Q: The target is 7,8-dihydroneopterin aldolase from a Verrucomicrobiales bacterium, with this sequence: MEPAYKYIMMNDRIVIREMEIQCSIGVPEEERAEPQALRVTIEMDVDTAPSAKTDSIEQTVDYFLVYQRVHALSAARPRKLIETLAEEISQMVLGEFQVKTVSVQIDKFILPNTRAVSVEIQRRQN

The starting minibinder is: NAEREKELRKIANIKTHIRELLAAIKRTQRHLKKAEEKERKAPKGSKKYRKAKKRIKFLRRWLFMLFWMLIQQKRRLKRHIKKLQQ

Predicted starting complex, target first:
């Protein structure tokens, strides 16, 4: 007879919510000629219990470094598609920070009377 | 061995970050020069003039942040190289 209760699996996350970046982006060359503001949200699945116990940055994700890397990556070159930028951010997070799952949302403010056009992706290690 | 490989990967990642920061700085400097030219050509008091001034203010603040981040990553790189040599 199995135990009456199964615990609920909960994934802790560190979230950088709605950071504003500048990126030369767009399919038309004239749109891409000047940087435009985009909004980026990054959700990183990470177990926060170890760092909370030791109060140590070395046992968690350094979200300030992630923030800096995103700004540098975004500003370093032009791109046509926001999907391309989202993929690059996700791969940078997975490859350079010990994060098993990352979710990236990028908002673009190109359409009149529209809050945003967005891409939302999720990527996992492996 | 495993510890050394982790440190080498960190160093490689920092070098990539620095390379991207340098590229971002170069691009931001070009955009700033373009915005400054637009300001000089625009009639004072015009919409173009005010737009250019706001853009210049933003780009200068952004450039400052990029240089600050570059300095921090160069310091970080030095620390990790030193740690590897211990």
């Amino acid at each position: 007879m199995e135990p009456a209760y199964k615990y609920i699996m909960m994934n802790d996350r560190i979230v950088i919510r709605e950071m504003e970046i500048q990126c030369s982006i767009g399919v038309p060359e004239e749109e891409r000629a000047e940087p435009q503001a985009l909004r980026v949200t990054i959700e990183m699945d990470v177990d926060t219990a170890p760092s909370a116990k030791t109060d140590s940055i070395e046992q968690t994700v350094d979200y300030f470094l992630v923030y800096q890397r995103v700004h540098a990556l975004s500003a370093a070159r032009p791109r046509k598609l926001i999907e391309t930028l989202a993929e690059e951010i996700s791969q940078m997070v997975l490859g350079e920070f010990q994060v098993k799952t990352v979710s990236v949302q990028i908002d673009k403010f190109i359409l009149p009377n529209t809050r945003a056009v967005s891409v939302e992706i999720q990527r996992r290690q492996n | 061995n495993a510890e050394r490989e982790k440190e080498l990967r960190k160093i490689a990642n920092i070098k990539t970050h620095i390379r991207e920061l340098l590229a971002a700085i170069k691009r931001t400097q070009r955009h700033l020069k373009k915005a400054e030219e637009k300001e000089r050509k625009a009639p004072k008091g015009s919409k173009k003039y005010r737009k250019a001034k706001k853009r210049i203010k933003f780009l200068r603040r952004w450039l400052f942040m990029l240089f600050w981040m570059l300095i921090q990553q160069k310091r970080r790189l030095k620390r990790h190289i030193k740690k590897l040599q211990q």

A: Every structure and outcome here comes from prediction, with nothing measured.

Q: What happens when the binder's Glu20 goes to Asp? On the first helix, it forms a salt bridge with the target's Arg69 and rests against Ala72, Leu73 and Ala76.

A: Computed binding goes up sharply, and this becomes the working design. Asp20 keeps those contacts and adds a salt bridge to the target's Arg77, although the binder's Gln73 loses a hydrogen bond to the target's Gln68. The shorter side chain probably holds its negative charge where both arginines can reach it.

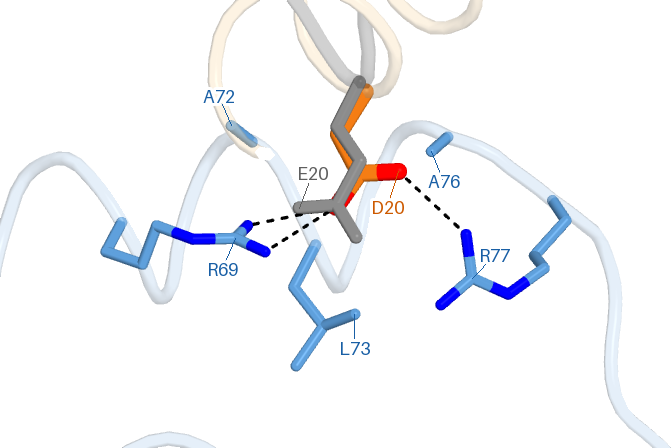
Glu20 to Asp near the target's Arg69 and Arg77, with the old side chain gray, the new one orange and target residues blue. Only one of the repeated predictions is pictured each time, with dashes for its possible hydrogen bonds; some don't hold up in repeat predictions, and the text doesn't count them.

Q: On the binder's second helix, Arg76 only grazes the target's Leu65. What about Arg76 to Tyr?

A: The variant underperforms in silico and is set aside. Tyr76 finds no lasting contact with the target, but losing so marginal a touch hardly explains the decline.

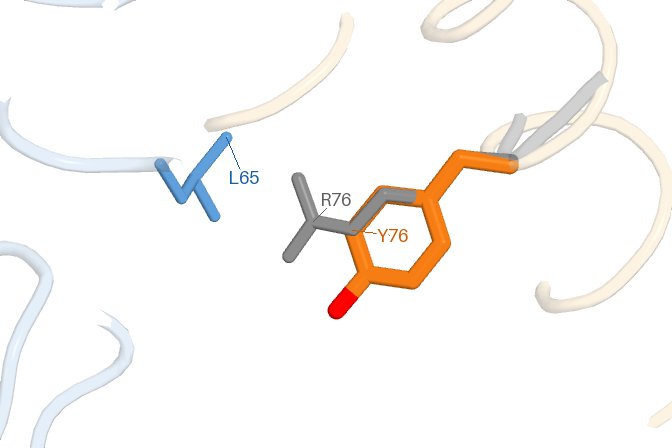
Arg76 to Tyr, shown with the target's Leu65.

Q: The binder's Asn13, on the first helix, lies against the target's Glu96. How does Asn13 to Asp fare?

A: The modelled interface deteriorates, so Asn13 stays. Aspartate fills much the same space and still meets Glu96, but it brings one negative charge close to another. Repulsion is the likely cost.

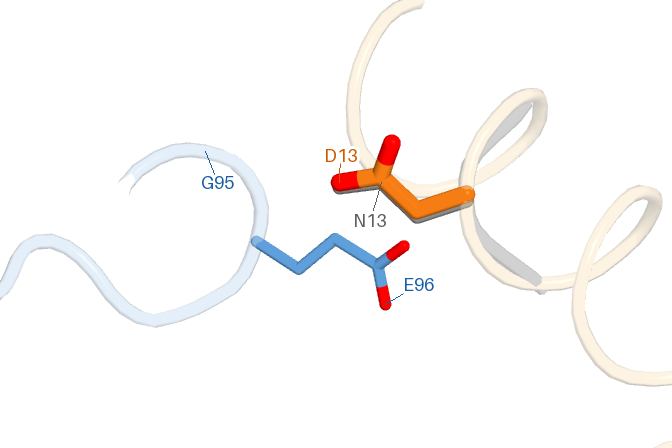
Asn13 to Asp beside the target's Gly95 and Glu96.

Q: Take Ala24 to Ile, Phe58 to Leu and Gln73 to Glu together. Ala24 sits against the target's Ala75, Phe58 meets its Gln22, and Gln73 brushes its Leu65 and Gln68.

A: Computed binding falls steeply, and none of the edits is kept. The binder has no reliable predicted placement, so there are no new contacts to read. Isoleucine might crowd a spot suited to alanine, but either of the other edits could be responsible.

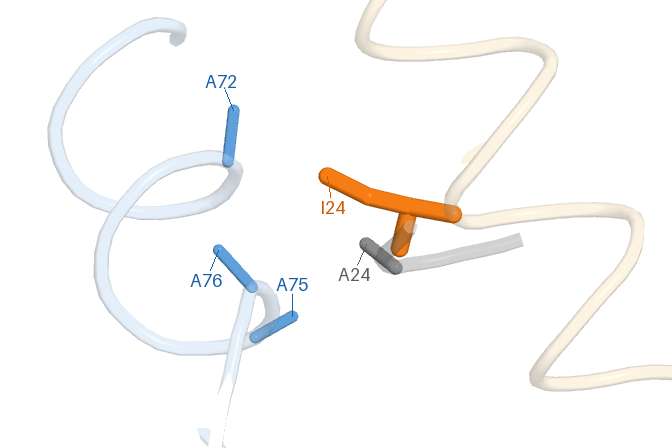
Ala24 to Ile, with the target's Ala72, Ala75 and Ala76.

Q: What about His17 to Trp, Ala24 to Val and Arg55 to Val? His17, on the first helix, lies against the target's Gln68 and Arg69. Ala24 meets its Ala75, and Arg55 skims its Gln22, Glu34 and Pro35.

A: This variant underperforms badly in silico and is dropped. Again the prediction cannot settle on how the binder sits. Both this variant and the previous one enlarge Ala24, which hints at limited room there, though the accompanying edits leave that unproven.

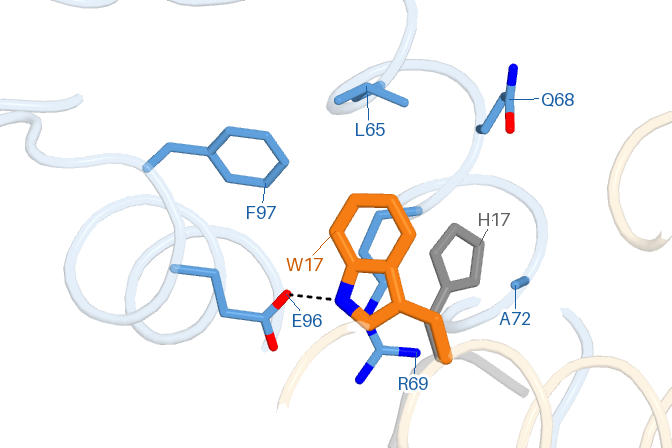
His17 to Trp, with target residues including Gln68, Arg69 and Ala72.

Q: Trp62, on the binder's second helix, leans on the target's His71. What does Trp62 to Phe do?

A: The modelled interface improves, and Phe62 joins the working design. The smaller ring rests on the target's Ala75, while the binder's Met65 covers His71. The binder's Arg55 also gains a hydrogen bond to the backbone of the target's Pro35. Trimming the ring may let this helix settle more comfortably while keeping a hydrophobic face toward the target.

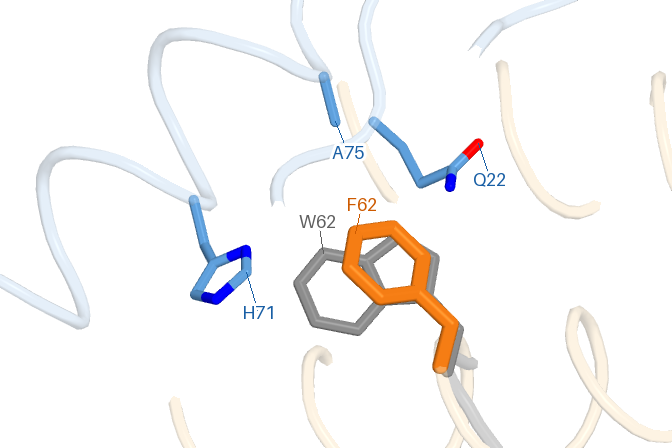
Trp62 to Phe near the target's Gln22, His71 and Ala75.

Q: One helical turn along, the binder's Met65 touches the target's His71. How about Met65 to Phe?

A: Computed binding is essentially unchanged, so the working design keeps Met65. Phe65 reaches the target's Tyr67 as well as His71. An aromatic ring seems to fit among these rings, but the added contact brings no clear benefit by itself.

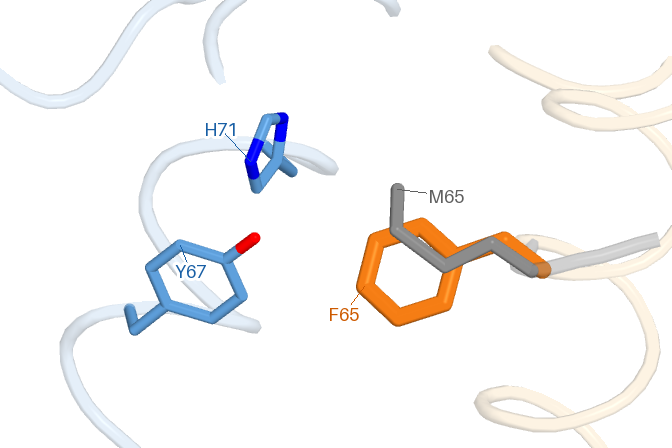
Met65 to Phe beside the target's Tyr67 and His71.

Q: Leu21, on the binder's first helix, is nestled against the target's Ala72. What comes of Leu21 to Met?

A: Computed binding goes down, and Leu21 is retained. Met21 makes only glancing contact with Ala72, while the binder's Phe62 picks up the target's His71. A flexible, unbranched chain may fill this space less well, though the contacts alone do not establish why.

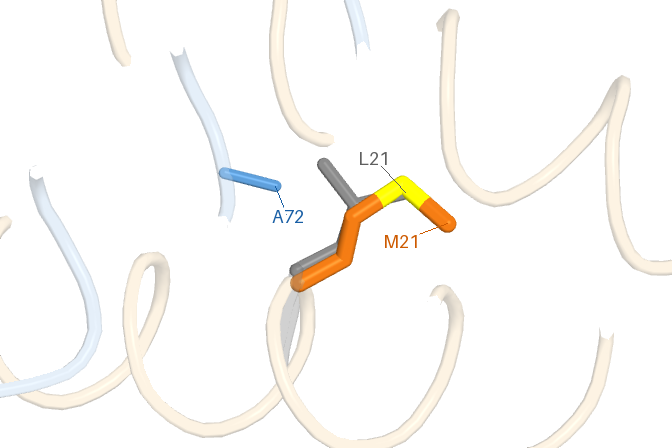
Leu21 to Met, shown with the target's Ala72.

Q: Back at the binder's Arg76, with its faint touch on the target's Leu65, what about Arg76 to His?

A: The modelled interface holds about level, and the edit is not adopted. Like tyrosine, histidine makes no persistent target contact. Neither the arginine's charge nor its touch on Leu65 therefore seems essential, and the cost of tyrosine remains unexplained.

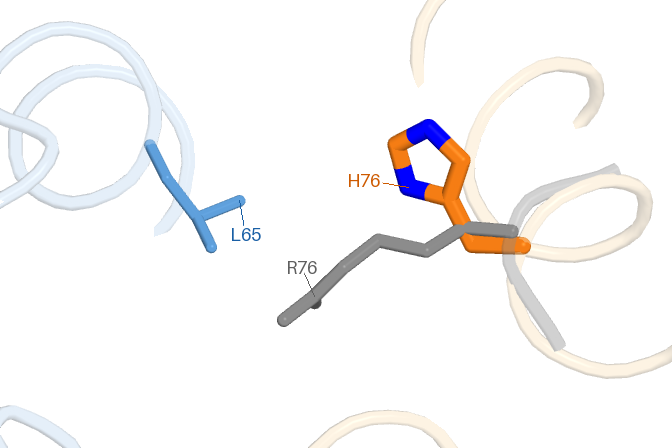
Arg76 to His, shown with the target's Leu65.

Q: Consider His17 to Asp, Asp20 to Ile and Arg27 to Ile, all on the first helix. His17 meets the target's Gln68 and Arg69, and Asp20 pairs with its Arg69 and Arg77. Arg27 hydrogen-bonds to its Ser24 and lies along its Ala76, Arg77 and Pro78.

A: The variant underperforms by a wide margin in silico and is discarded. No trustworthy bound arrangement emerges. Isoleucine can supply neither the salt bridges of Asp20 nor the hydrogen bond of Arg27, a plausible cause, but the effects of the three edits cannot be separated.

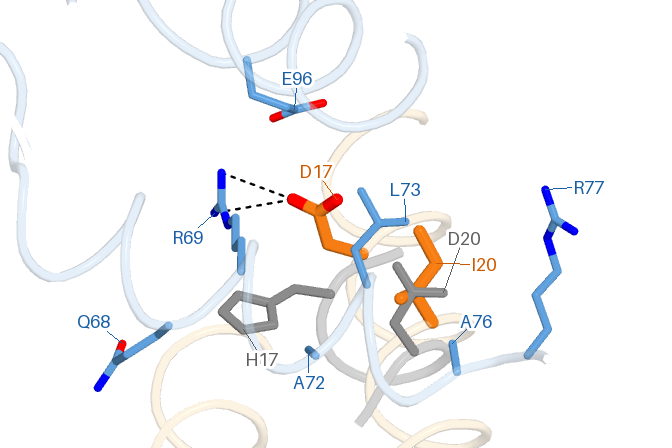
Asp20 to Ile and His17 to Asp, with target residues including Gln68, Arg69 and Arg77.

Q: The binder's Met69, on the second helix, rests on the target's Gln68. What happens with Met69 to Arg?

A: The modelled interface deteriorates severely, so Met69 stays. The binder shifts to a different pose, where Arg69 forms a salt bridge with the target's Asp62 and touches its Phe64 and Leu65. The original site probably accommodates a charged group poorly, and the new salt bridge does not make up for the rearrangement.

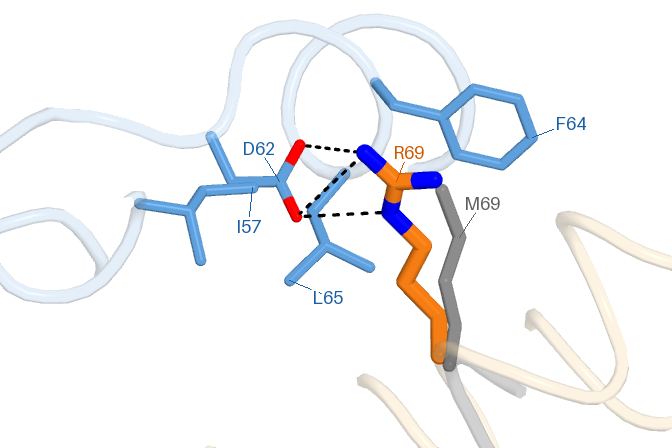
Met69 to Arg, with the old binder laid onto the new pose near the target's Asp62, Phe64 and Leu65.

Q: How do His17 to Val, Arg27 to Glu and Arg55 to Leu fare together? His17 touches the target's Gln68 and Arg69, Arg27 holds its Ser24 and the stretch from Ala76 to Pro78, and Arg55 bonds to its Pro35 backbone.

A: Computed binding drops a long way, and the working design stands. Val17 keeps only the target's Arg69, Glu27 just brushes its Ala75 and Ala76, and Leu55 has no stable partner. The binder's Asp20 also loses its salt bridge to Arg77 and its packing on Leu73 and Ala76. New contacts from the binder's His31 to Ser24 and Phe62 to His71 do not compensate. Arg27 may help hold Asp20 in position, but this variant does not isolate that.

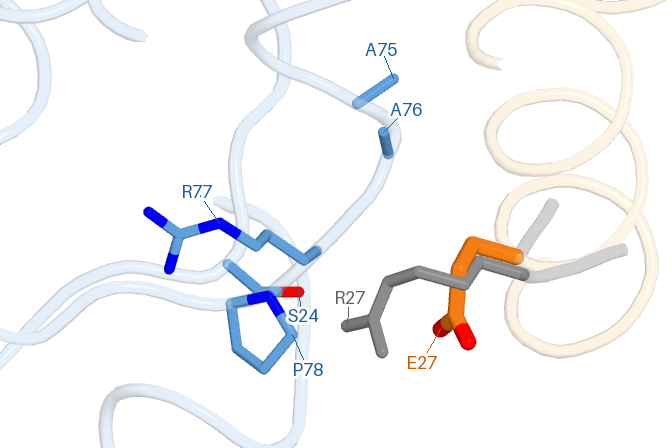
Arg27 to Glu, with the target's Ser24, Ala76, Arg77 and Pro78.

Q: What about Leu21 to Ile, where the binder meets the target's Ala72?

A: It performs about the same in silico, and Leu21 remains. As with methionine, contact with Ala72 thins and the binder's Phe62 gains the target's His71. Those changes thus cannot explain why only methionine loses ground. A compact, branched side chain may simply suit this spot.

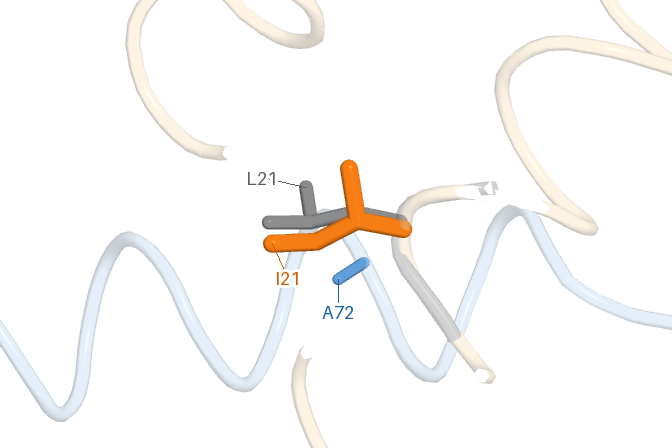
Leu21 to Ile, shown with the target's Ala72.

Q: Take His17 to Phe, Arg61 to Lys and Met65 to Phe. His17 lies against the target's Gln68 and Arg69, Arg61 has no regular target contact, and Met65 meets the target's His71.

A: This variant outperforms the working design in silico and replaces it, with all three edits. Phe17 keeps both neighbours and adds the target's Ala72, Phe65 spans its Tyr67 and His71, and Lys61 stays clear. The binder's Phe62 gains His71, while Asp20 loses Leu73. Since Phe65 alone makes no clear difference, broader hydrophobic packing by Phe17 is a plausible contributor, but the gain belongs to the combination.

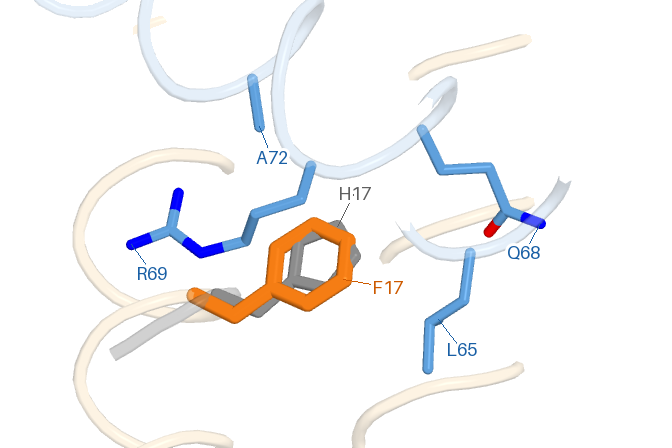
His17 to Phe among the target's Leu65, Gln68, Arg69 and Ala72.

Q: The binder's Asp20 pairs with the target's Arg69 and Arg77 and touches its Ala72 and Ala76. What does Asp20 to Asn do?

A: Computed binding goes down sharply, so Asp20 is kept. Asn20 still touches both alanines, but the salt bridges are gone. Because the two side chains are nearly the same shape, this points strongly to the negative charge as what matters.

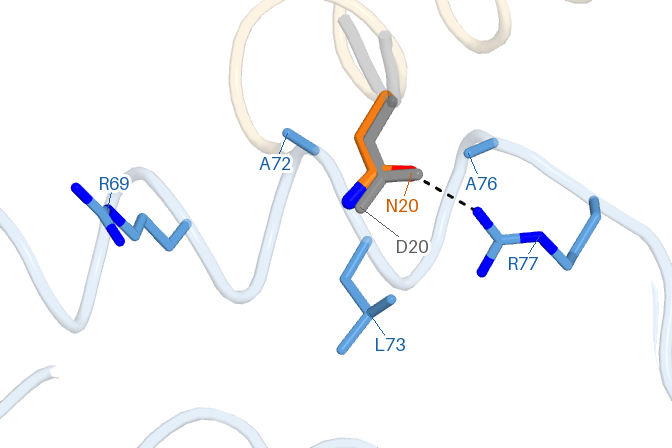
Asp20 to Asn, with the target's Arg69, Ala72, Ala76 and Arg77.

Q: On the second helix, what about Phe62 to Leu, Trp68 to Ile and Gln73 to Arg? Phe62 covers the target's His71 and Ala75, Trp68 rests on its Phe64, and Gln73 grazes its Leu65 and Gln68.

A: The modelled interface deteriorates, and the edits are left out. Leu62 scarcely reaches His71, Ile68 has no consistent contact, and Arg73 only skims Leu65, which the binder's Phe17 now touches. The smaller aliphatic side chains probably cover less of the target than the rings do, though no one edit can be blamed.

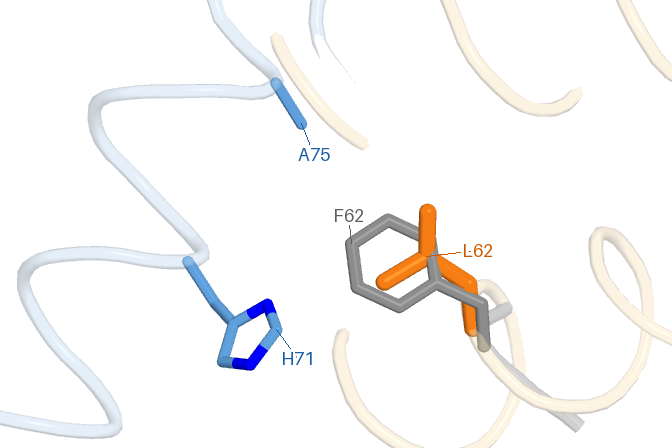
Phe62 to Leu beside the target's His71 and Ala75.

Q: Which design comes out best overall?

A: It is the one carrying His17 to Phe, Glu20 to Asp, Arg61 to Lys, Trp62 to Phe and Met65 to Phe. It far outperforms the starting design in silico, and its interface is predicted with confidence. Its sequence is: NAEREKELRKIANIKTFIRDLLAAIKRTQRHLKKAEEKERKAPKGSKKYRKAKKRIKFLRKFLFFLFWMLIQQKRRLKRHIKKLQQ

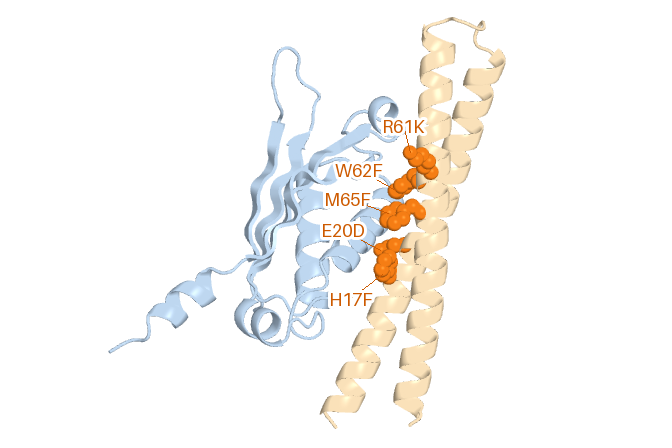
The final complex, with the target pale blue, the binder pale orange and side chains that differ from the start as orange spheres.

Q: What does this target want from a binder?

A: Most clearly, the predictions favor a short, negatively charged side chain at binder position 20, reaching the target's Arg69 and Arg77. Around it, the first helix does well with Phe17 and a branched hydrophobic residue at 21 against the target's Ala72. Small Ala24 facing the target's Ala75 and long Arg27 reaching its Ser24 look worth keeping, although both are changed only alongside other edits.

On the second helix, the predictions favor hydrophobic coverage: Phe62 over the target's His71 and Ala75, phenylalanine or methionine at 65 by His71, Met69 on the target's Gln68, and probably Trp68 on its Phe64. They argue against removing the charge at binder position 20, placing an acid at 13 beside the target's Glu96, or using methionine at 21, arginine at 69 or tyrosine at 76.